Q: How can an antibody cover a site where hydrophobic side chains lie among acidic ones that are costly to take out of water? The target is a DUF6894 domain-containing protein from an unclassified Bosea, and the binder is an antibody Fv.

Target: MPLYRFAVTDGQHLDRTDAIELSSETVAVKEAHRALAELIADLPNGARAELRISVENETGEAIYQAQLTFRGEAIFAGREKDGETKL

Starting Fv: VH: QVQLVQSGAEVKKPGSSVKVSCKASGGYFLFYTTSWVRQAPGQGLEYLGEVKVFKGKANYNKKFKGRVTITADKSTSTAYMELSSLRSEDTAVYYCARYHIFKIASYHSRTYWGQGTMVTVSS VL: DVVMTQSPLSLPVTLGQPASISCRSSQSLLDSDGDNSLNWFQQRPGQSPRRLIYKGSRLASGVPDRFSGSGSGTDFTLKISRVEAEDVGVYYCMQSTDRLQTFGQGTKLEIK

Backbone model:
């Protein structure tokens, strides 16, 4: 099976995964989207994130990239926190 | 090559606190969970809790309640575990371990473990 | 809390023979994706633990294929098809649901 790596950055820090066996580029792209969603899950109230993920092939060439911008906050006007900023 | 290096052995009196550090070398690891596990002499592994550095969230084994505090410093790639109100039964080797924060990478990546830190609690 | 129970706790084995270790959880470890949140770890004497199996049955990177995991839900088994001298150590199952990690008591594998 083809090998892929995922490179994730917040603009100041960069992490790369080990090589991962995935059945196709289409699957790797779906996993990149899932990874971005996982990174923002359970973020605390008021969190901000600007994230980029790249999918790299066996030679280290980027073949796909996606960016996610997230901002969540409780709506304050005498109300309690809401749970949607934590989803 | 990633390596987790923990602070040195400590001897503590009952009722005091200990803070163990776990520093990653060979790269920056923002998108990892750092877990803490201990092993008393001749006994098995016991999970204390973890911190997700990117999310700024810690989770604890409720057995330890407010006695354990787990933190991380992004700028130094270092995680910390502090255990307060020490008792003789807290004598153990304390390990840090790192797992990638998102699922697919965590399933395929090797788990990184520190070398362990012996903490001895005696009068 | 999820309780993990291993058996046997001590496992003397002749070199070249198979070994089998059982692990039972007090609650099902199946997640919503149909994956078992069950890991097997090996701790050789004087070393940090090492993951052997994840998702109940999948071999971790760099682990010899003489190791295999099976089972689902609450009952899991680690097998070594042919025990080698380097396999001496303590084996732990661990559940990793979203709330808590819990280890079994450990099984000490020794060459007899």
């Amino acid at each position: 099976m083809p090998l892929y790596r995922f490179a994730v950055t917040d603009g100041q820090h960069l992490d790369r995964t080990d090589a991962i066996e995935l059945s196709s580029e289409t699957v790797a792209v779906k996993e990149a989207h899932r990874a971005l969603a996982e990174l923002i899950a359970d973020l605390p109230n008021g969190a901000r994130a600007e994230l980029r993920i790249s999918v790299e092939n066996e030679t280290g060439e980027a073949i796909y990239q996606a960016q996610l911008t997230f901002r969540g906050e409780a709506i304050f006007a005498g109300r309690e926190k809401d749970g949607e900023t934590k989803l | 090559q990633v390596q987790l290096v923990q602070s040195g052995a400590e001897v503590k009196k009952p009722g005091s606190s200990v803070k163990v550090s776990c520093k990653a070398s060979g790269g920056y690891f923002l998108f990892y969970t750092t877990s803490w596990v201990r092993q008393a002499p001749g006994q098995g592994l016991e999970y204390l809790g973890e911190v997700k550095v990117f999310k700024g969230k810690a989770n604890y084994n409720k057995k330890f309640k407010g006695r354990v505090t787990i933190t991380a410093d992004k700028s130094t790639s270092t995680a910390y575990m502090e255990l307060s109100s020490l008792r003789s039964e807290d004598t153990a080797v304390y390990y840090c371990a790192r797992y990638h924060i998102f699922k697919i990478a965590s399933y395929h990546s090797r788990t990184y473990w520190g070398q362990g830190t012996m903490v001895t609690v005696s009068s | 809390d999820v309780v993990m129970t291993q058996s046997p706790l001590s496992l003397p084995v002749t070199l070249g023979q198979p070994a089998s270790i059982s692990c039972r959880s007090s609650q099902s470890l199946l997640d919503s994706d149909g994956d078992n949140s069950l890991n097997w770890f090996q701790q050789r004497p004087g070393q940090s633990p090492r993951r052997l199996i994840y998702k109940g049955s999948r071999l971790a990177s760099g682990v010899p294929d003489r190791f295999s995991g099976s089972g689902s839900g609450t009952d899991f088994t680690l097998k070594i098809s042919r025990v080698e001298a380097e396999d001496v150590g303590v084996y732990y199952c661990m559940q990793s649901t979203d709330r808590l990690q819990t280890f079994g008591q450990g099984t000490k594998l020794e060459i007899k």

A: All structures and outcomes here are computed predictions, untested by experiment. Numbering runs sequentially along each chain. At the start, VH Phe31 in CDR-H1, Phe54 in CDR-H2 and Phe102 in CDR-H3 gather around target Leu39, on a helix, and reach target strand residues Val8 and Leu51.

Q: What does VH Phe54→Leu + Lys103→Tyr + Ile104→Trp do?

A: It ranks far worse than the start. VH Phe54 originally covers target Leu39 and Leu51, and VH Ile104 meets target Ile20, Leu22 and Glu31. Tryptophan may crowd that spot, but the mutant cannot be placed reliably.

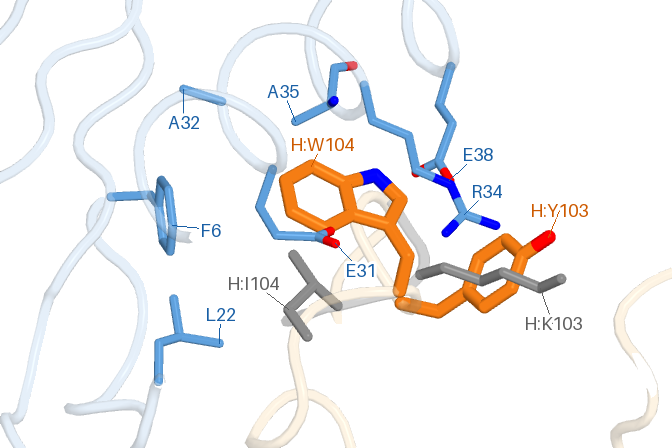
VH Ile104→Trp + Lys103→Tyr laid onto the earlier pose near target Leu22, Glu31 and Glu38, with old side chains gray, new ones orange and target residues blue. Here and below, any dashes link polar atoms that lie close in one sampled model; the text follows the consensus of the predictions, so the two can differ.

Q: And VH Phe102→Tyr + Lys103→Tyr + Ser109→Lys?

A: The ranking is essentially unchanged, so the start stays. VH Tyr102 keeps the ring's contacts and hydrogen-bonds to target Asp15, while VH Tyr103 gains a backbone hydrogen bond to target Glu38. The extra bonds bring no evident advantage.

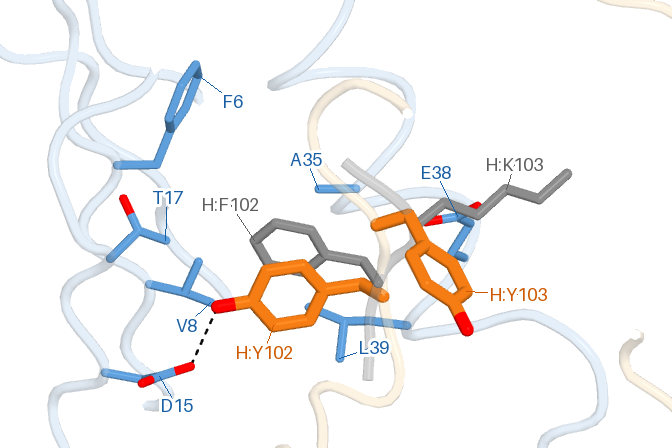
VH Phe102→Tyr + Lys103→Tyr beside target Val8, Asp15 and Glu38.

Q: What about VH Phe29→His + Phe102→His + Ser109→Pro?

A: This is computed to be strongly unfavorable. No dependable pose emerges. Histidine may suit target Val8, Ala35 and Leu39 less than VH Phe102 does, or proline may distort CDR-H3.

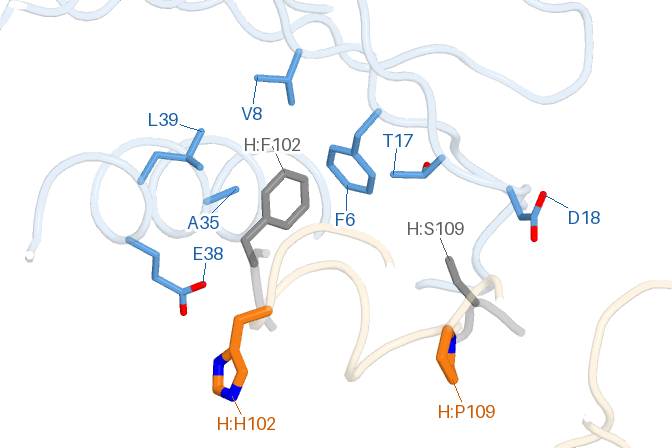
VH Phe102→His + Ser109→Pro with target Val8, Asp18 and Leu39.

Q: How does VH Tyr28→Arg + Phe31→Asn + Ser109→Thr fare?

A: It is predicted to diminish binding sharply. VH Tyr28 originally rests on target His13, and VH Phe31 spans target Val8, Leu39 and Leu51. A small amide probably covers that patch poorly, though the new geometry is uncertain.

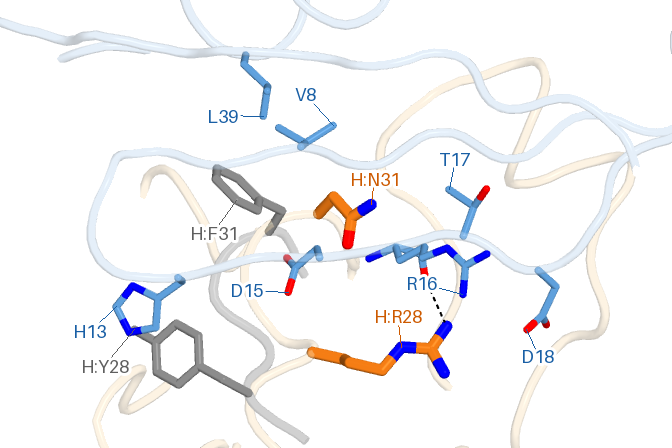
VH Phe31→Asn + Tyr28→Arg near target Val8, His13 and Asp15.

Q: And VH Phe31→Asn + Lys103→His + Ser109→His?

A: That mutant ranks worse, with no trustworthy pose. VH Lys103 and Ser109 only graze the target to begin with, so suspicion falls on the lost ring, without proof.

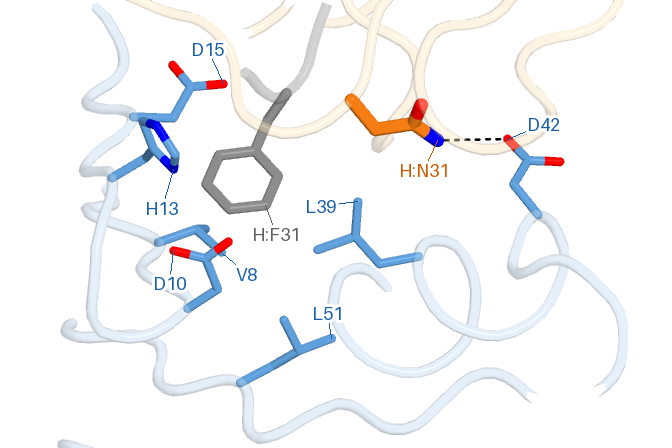
VH Phe31→Asn among target Val8, Leu39 and Leu51.

Q: What happens with VH Tyr28→Gly + Phe29→Tyr + Ile104→Asn?

A: It is computed to be unfavorable. The pose shifts, and backbone hydrogen bonds form with target Arg16, Asp15 and Glu31. However, VH Asn104 leaves target Ile20 and Leu22, and VH Phe31 leaves target Leu39. The new bonds may not repay that lost packing.

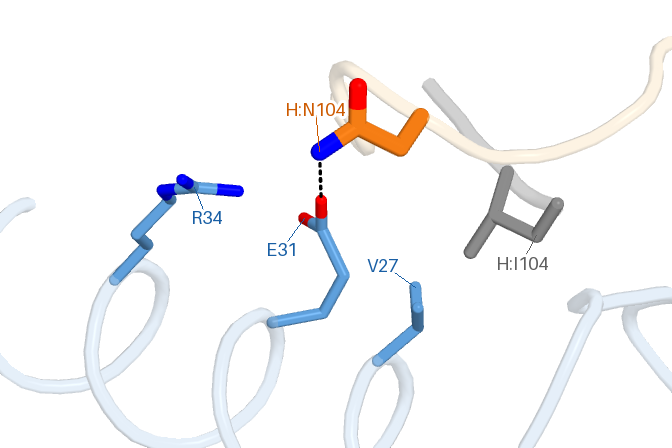
VH Ile104→Asn by target Glu31 and Arg34, with the old binder laid onto the new pose.

Q: What of VH Tyr28→Gln + Phe31→Arg + Lys55→Asn + Ile101→Trp?

A: It ranks worse. VH Arg31 forms a salt bridge with target Asp15, as does VH Lys52 with target Asp42. But VH Asn55 lacks the old lysine's hydrogen bonds to the target backbone at Glu38 and Ala41, and VH Phe54 loses target Leu51, losses that may outweigh the charge pairs.

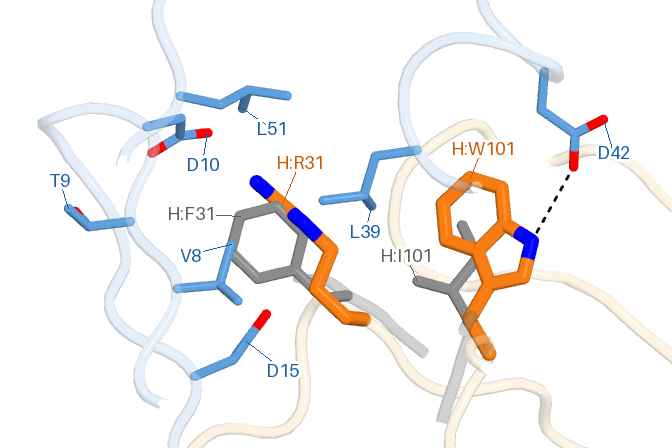
VH Phe31→Arg + Ile101→Trp with target Val8, Asp15 and Leu39.

Q: And VH Lys57→Ala + VH Ile104→Thr + VL Asp33→Phe?

A: These are predicted to diminish binding. The new contacts are unclear, but phenylalanine cannot keep the salt bridge from VL Asp33, in CDR-L1, to target Arg34, and threonine offers target Ile20 and Leu22 less hydrocarbon.

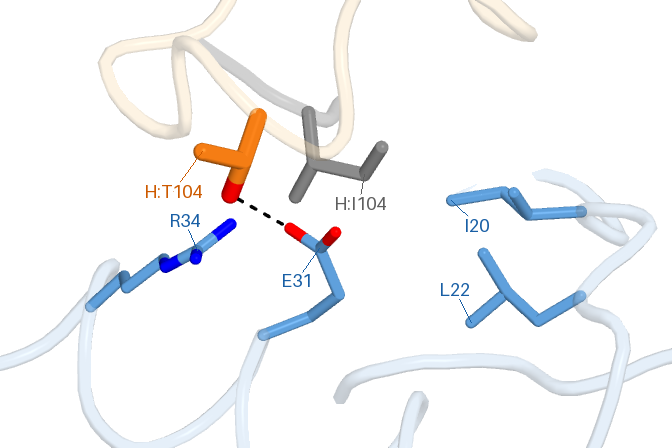
VH Ile104→Thr near target Ile20, Leu22 and Glu31.

Q: How about VH Phe31→Glu + Lys55→Met + Lys103→Arg + Ser109→Arg?

A: It ranks much worse, and its placement is unresolved. VH Glu31 would bring negative charge to a hydrophobic patch beside target Asp15, and VH Met55 cannot donate lysine's hydrogen bonds. Either could contribute.

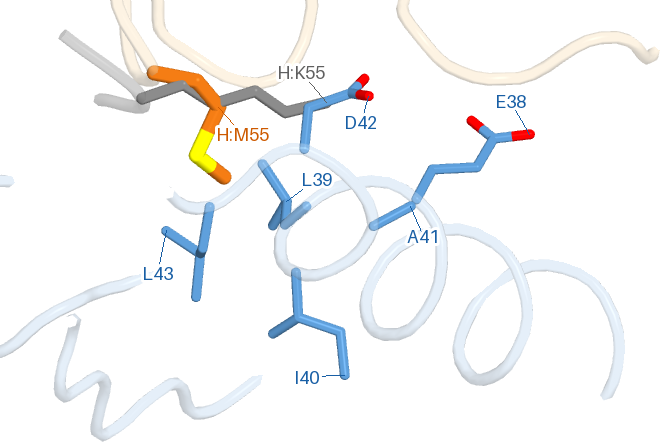
VH Lys55→Met beside target Glu38, Ala41 and Leu43.

Q: What follows from VH Tyr28→Thr + Phe102→Asn + Arg110→His?

A: The combination is computed to be unfavorable. VH Thr28 gains a hydrogen bond to target Asp15, but VH Asn102 keeps only target Ala35, losing Val8 and Leu39. Reduced hydrophobic cover is a plausible cause.

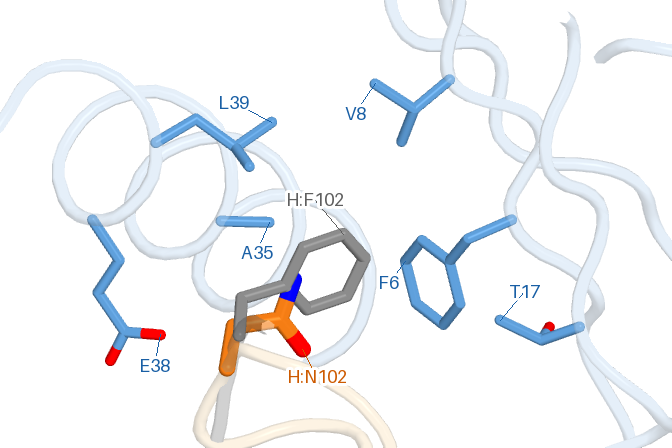
VH Phe102→Asn with target Val8, Ala35 and Leu39.

Q: And VH Tyr28→Leu + Tyr32→Phe + Phe54→His + Phe102→Gly?

A: This ranks worse. Among the rings around target Leu39, one turns polar and another disappears, and glycine may also loosen CDR-H3. Without a credible pose, those explanations remain guesses.

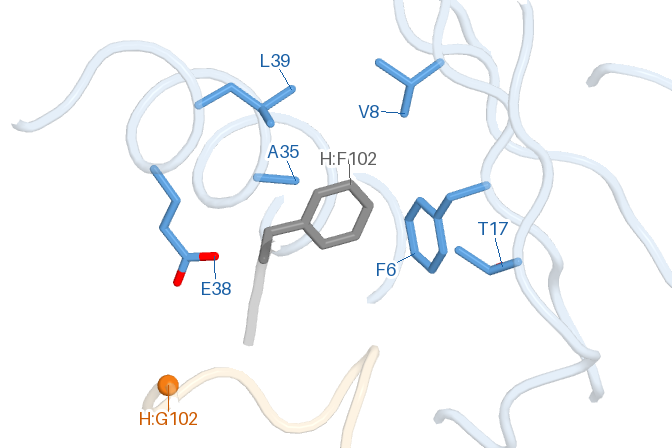
VH Phe102→Gly laid onto the earlier pose near target Val8, Ala35 and Leu39.

Q: Where does VH Tyr32→Arg + Phe54→Ser + His100→Asn land?

A: It is predicted to diminish binding greatly. The complex is too uncertain to read, but serine is probably too small to replace VH Phe54 on target Leu39 and Leu51. The contact of VH His100 with target Thr17 may suffer too.

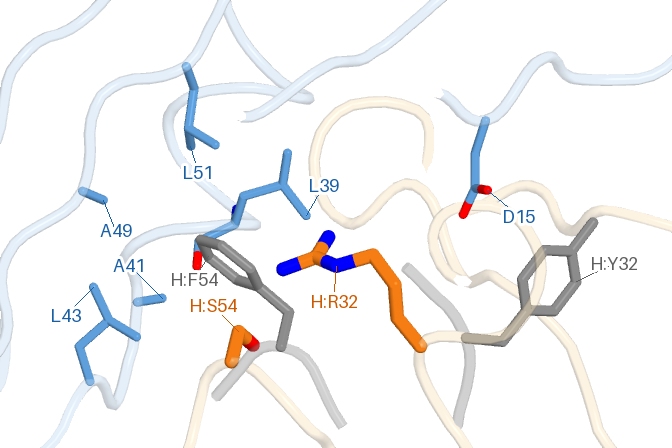
VH Phe54→Ser + Tyr32→Arg laid onto the earlier pose near target Asp15, Leu39 and Leu51.

Q: What about VH Phe31→Met + Lys55→Ser + Ile104→His?

A: It ranks better and becomes the best design so far. In a shifted pose, VH Met31 leaves target Leu39 and Leu51 to lie along target Val8, Asp15, Arg16 and Thr17, with a backbone hydrogen bond to Asp15. VH Ser55 gives up lysine's hydrogen bonds and sits against target Asp42 and Leu43, while VH Lys52 pairs with Asp42 on the target. VH His104 retains target Leu22, and VH Phe102 loses target Val8 and Leu39. Flexible methionine and small serine may permit this reseating, but no mutation can be credited alone.

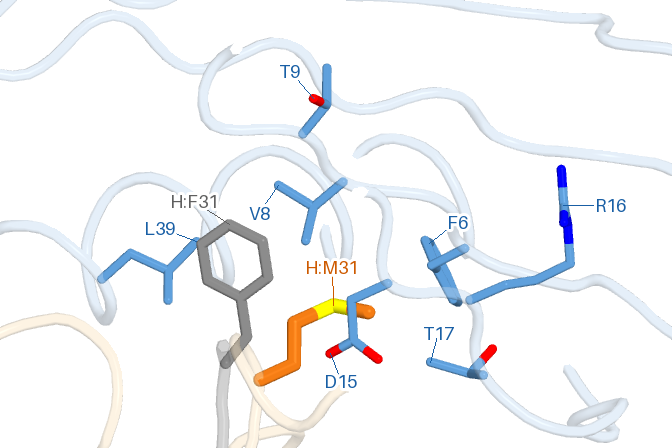
VH Phe31→Met with target Val8, Asp15, Arg16 and Thr17.

Q: On that background, what does VH Phe29→Tyr + Leu30→Ile + Phe54→Tyr + Tyr107→Leu do?

A: It is predicted to boost binding, and all four mutations carry forward. VH Ile30 keeps target His13 and Asp15 and adds Val8, Thr9, Asp10 and Leu39. VH Leu107 adds target Phe6 and Thr17 to Ile20. Contacts at VH 29 and 54 are unchanged, suggesting, without isolating it, a closer fit by the branched side chains.

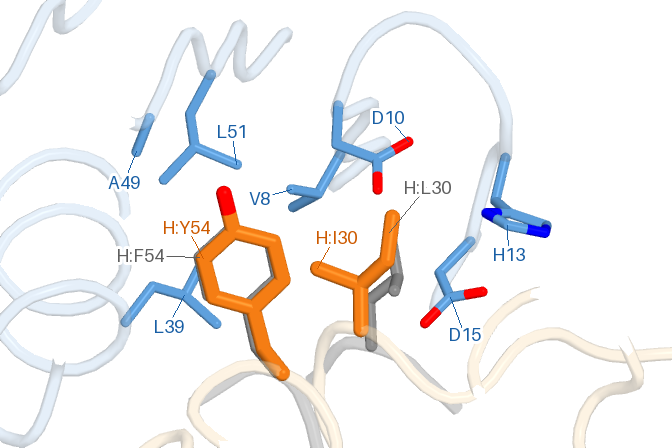
VH Leu30→Ile + Phe54→Tyr among target Val8, Asp10, Leu39 and Leu51.

Q: And from there, VH Tyr28→Gly + Tyr54→His + Ser55→Thr + Lys57→Ser?

A: That ranks far worse than the best design so far. VH Tyr54 reaches target Asp10, Leu39, Leu43, Ala49 and Leu51, whereas histidine retains only Leu39. VH Thr55 also loses target Asp42. The smaller, more polar ring probably leaves this patch poorly covered.

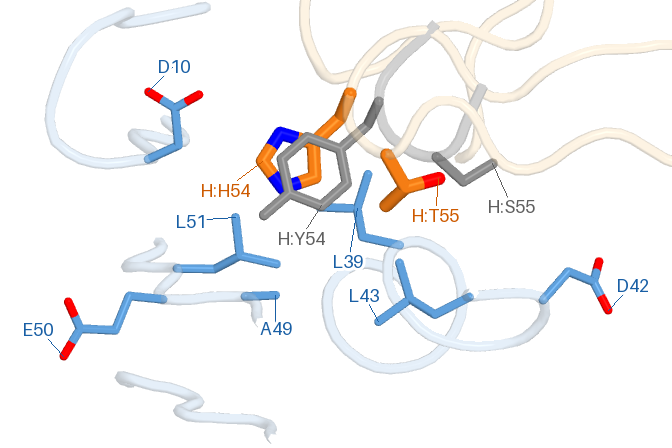
VH Tyr54→His + Ser55→Thr near target Leu39, Asp42, Leu43 and Leu51.

Q: Which design is best overall?

A: The one carrying VH Phe29→Tyr + Leu30→Ile + Phe31→Met + Phe54→Tyr + Lys55→Ser + Ile104→His + Tyr107→Leu, with VL unchanged. It ranks far better than the start, and its interface is predicted with moderate confidence.

Final Fv: VH: QVQLVQSGAEVKKPGSSVKVSCKASGGYYIMYTTSWVRQAPGQGLEYLGEVKVYSGKANYNKKFKGRVTITADKSTSTAYMELSSLRSEDTAVYYCARYHIFKHASLHSRTYWGQGTMVTVSS VL: DVVMTQSPLSLPVTLGQPASISCRSSQSLLDSDGDNSLNWFQQRPGQSPRRLIYKGSRLASGVPDRFSGSGSGTDFTLKISRVEAEDVGVYYCMQSTDRLQTFGQGTKLEIK

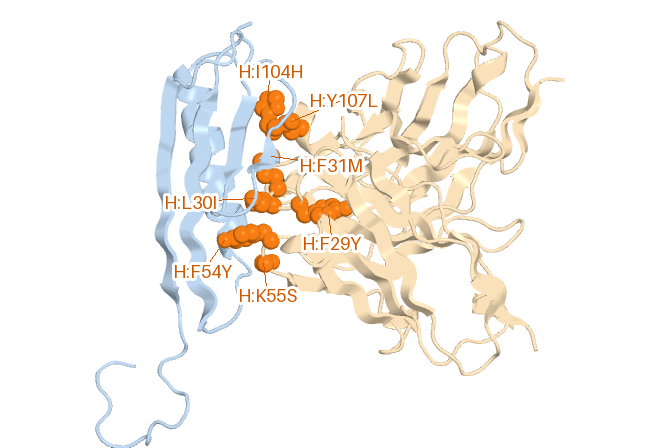
The final complex, with the target pale blue, the binder pale orange and side chains that differ from the start as orange spheres.

Q: So what does this target want from a binder?

A: The predictions favor hydrophobic cover from all three VH loops. That means a branched side chain at VH 30 on target Val8 and Leu39, flexible methionine at VH 31, a large aromatic at VH 54 over target Leu39 and Leu51, and an aromatic at VH 102 with leucine at VH 107 around target Phe6. At the edges, the favored design makes backbone hydrogen bonds to target Asp15, keeps VH 55 small, and pairs VH Lys52 with target Glu38 and Asp42, and VH Arg110 with target Asp18.

They disfavor mutants with asparagine or a charge at VH 31, histidine or serine at VH 54, or histidine, asparagine or glycine at VH 102, though each comes with other mutations. Above all, they argue against trading hydrophobic packing merely for another hydrogen bond or salt bridge.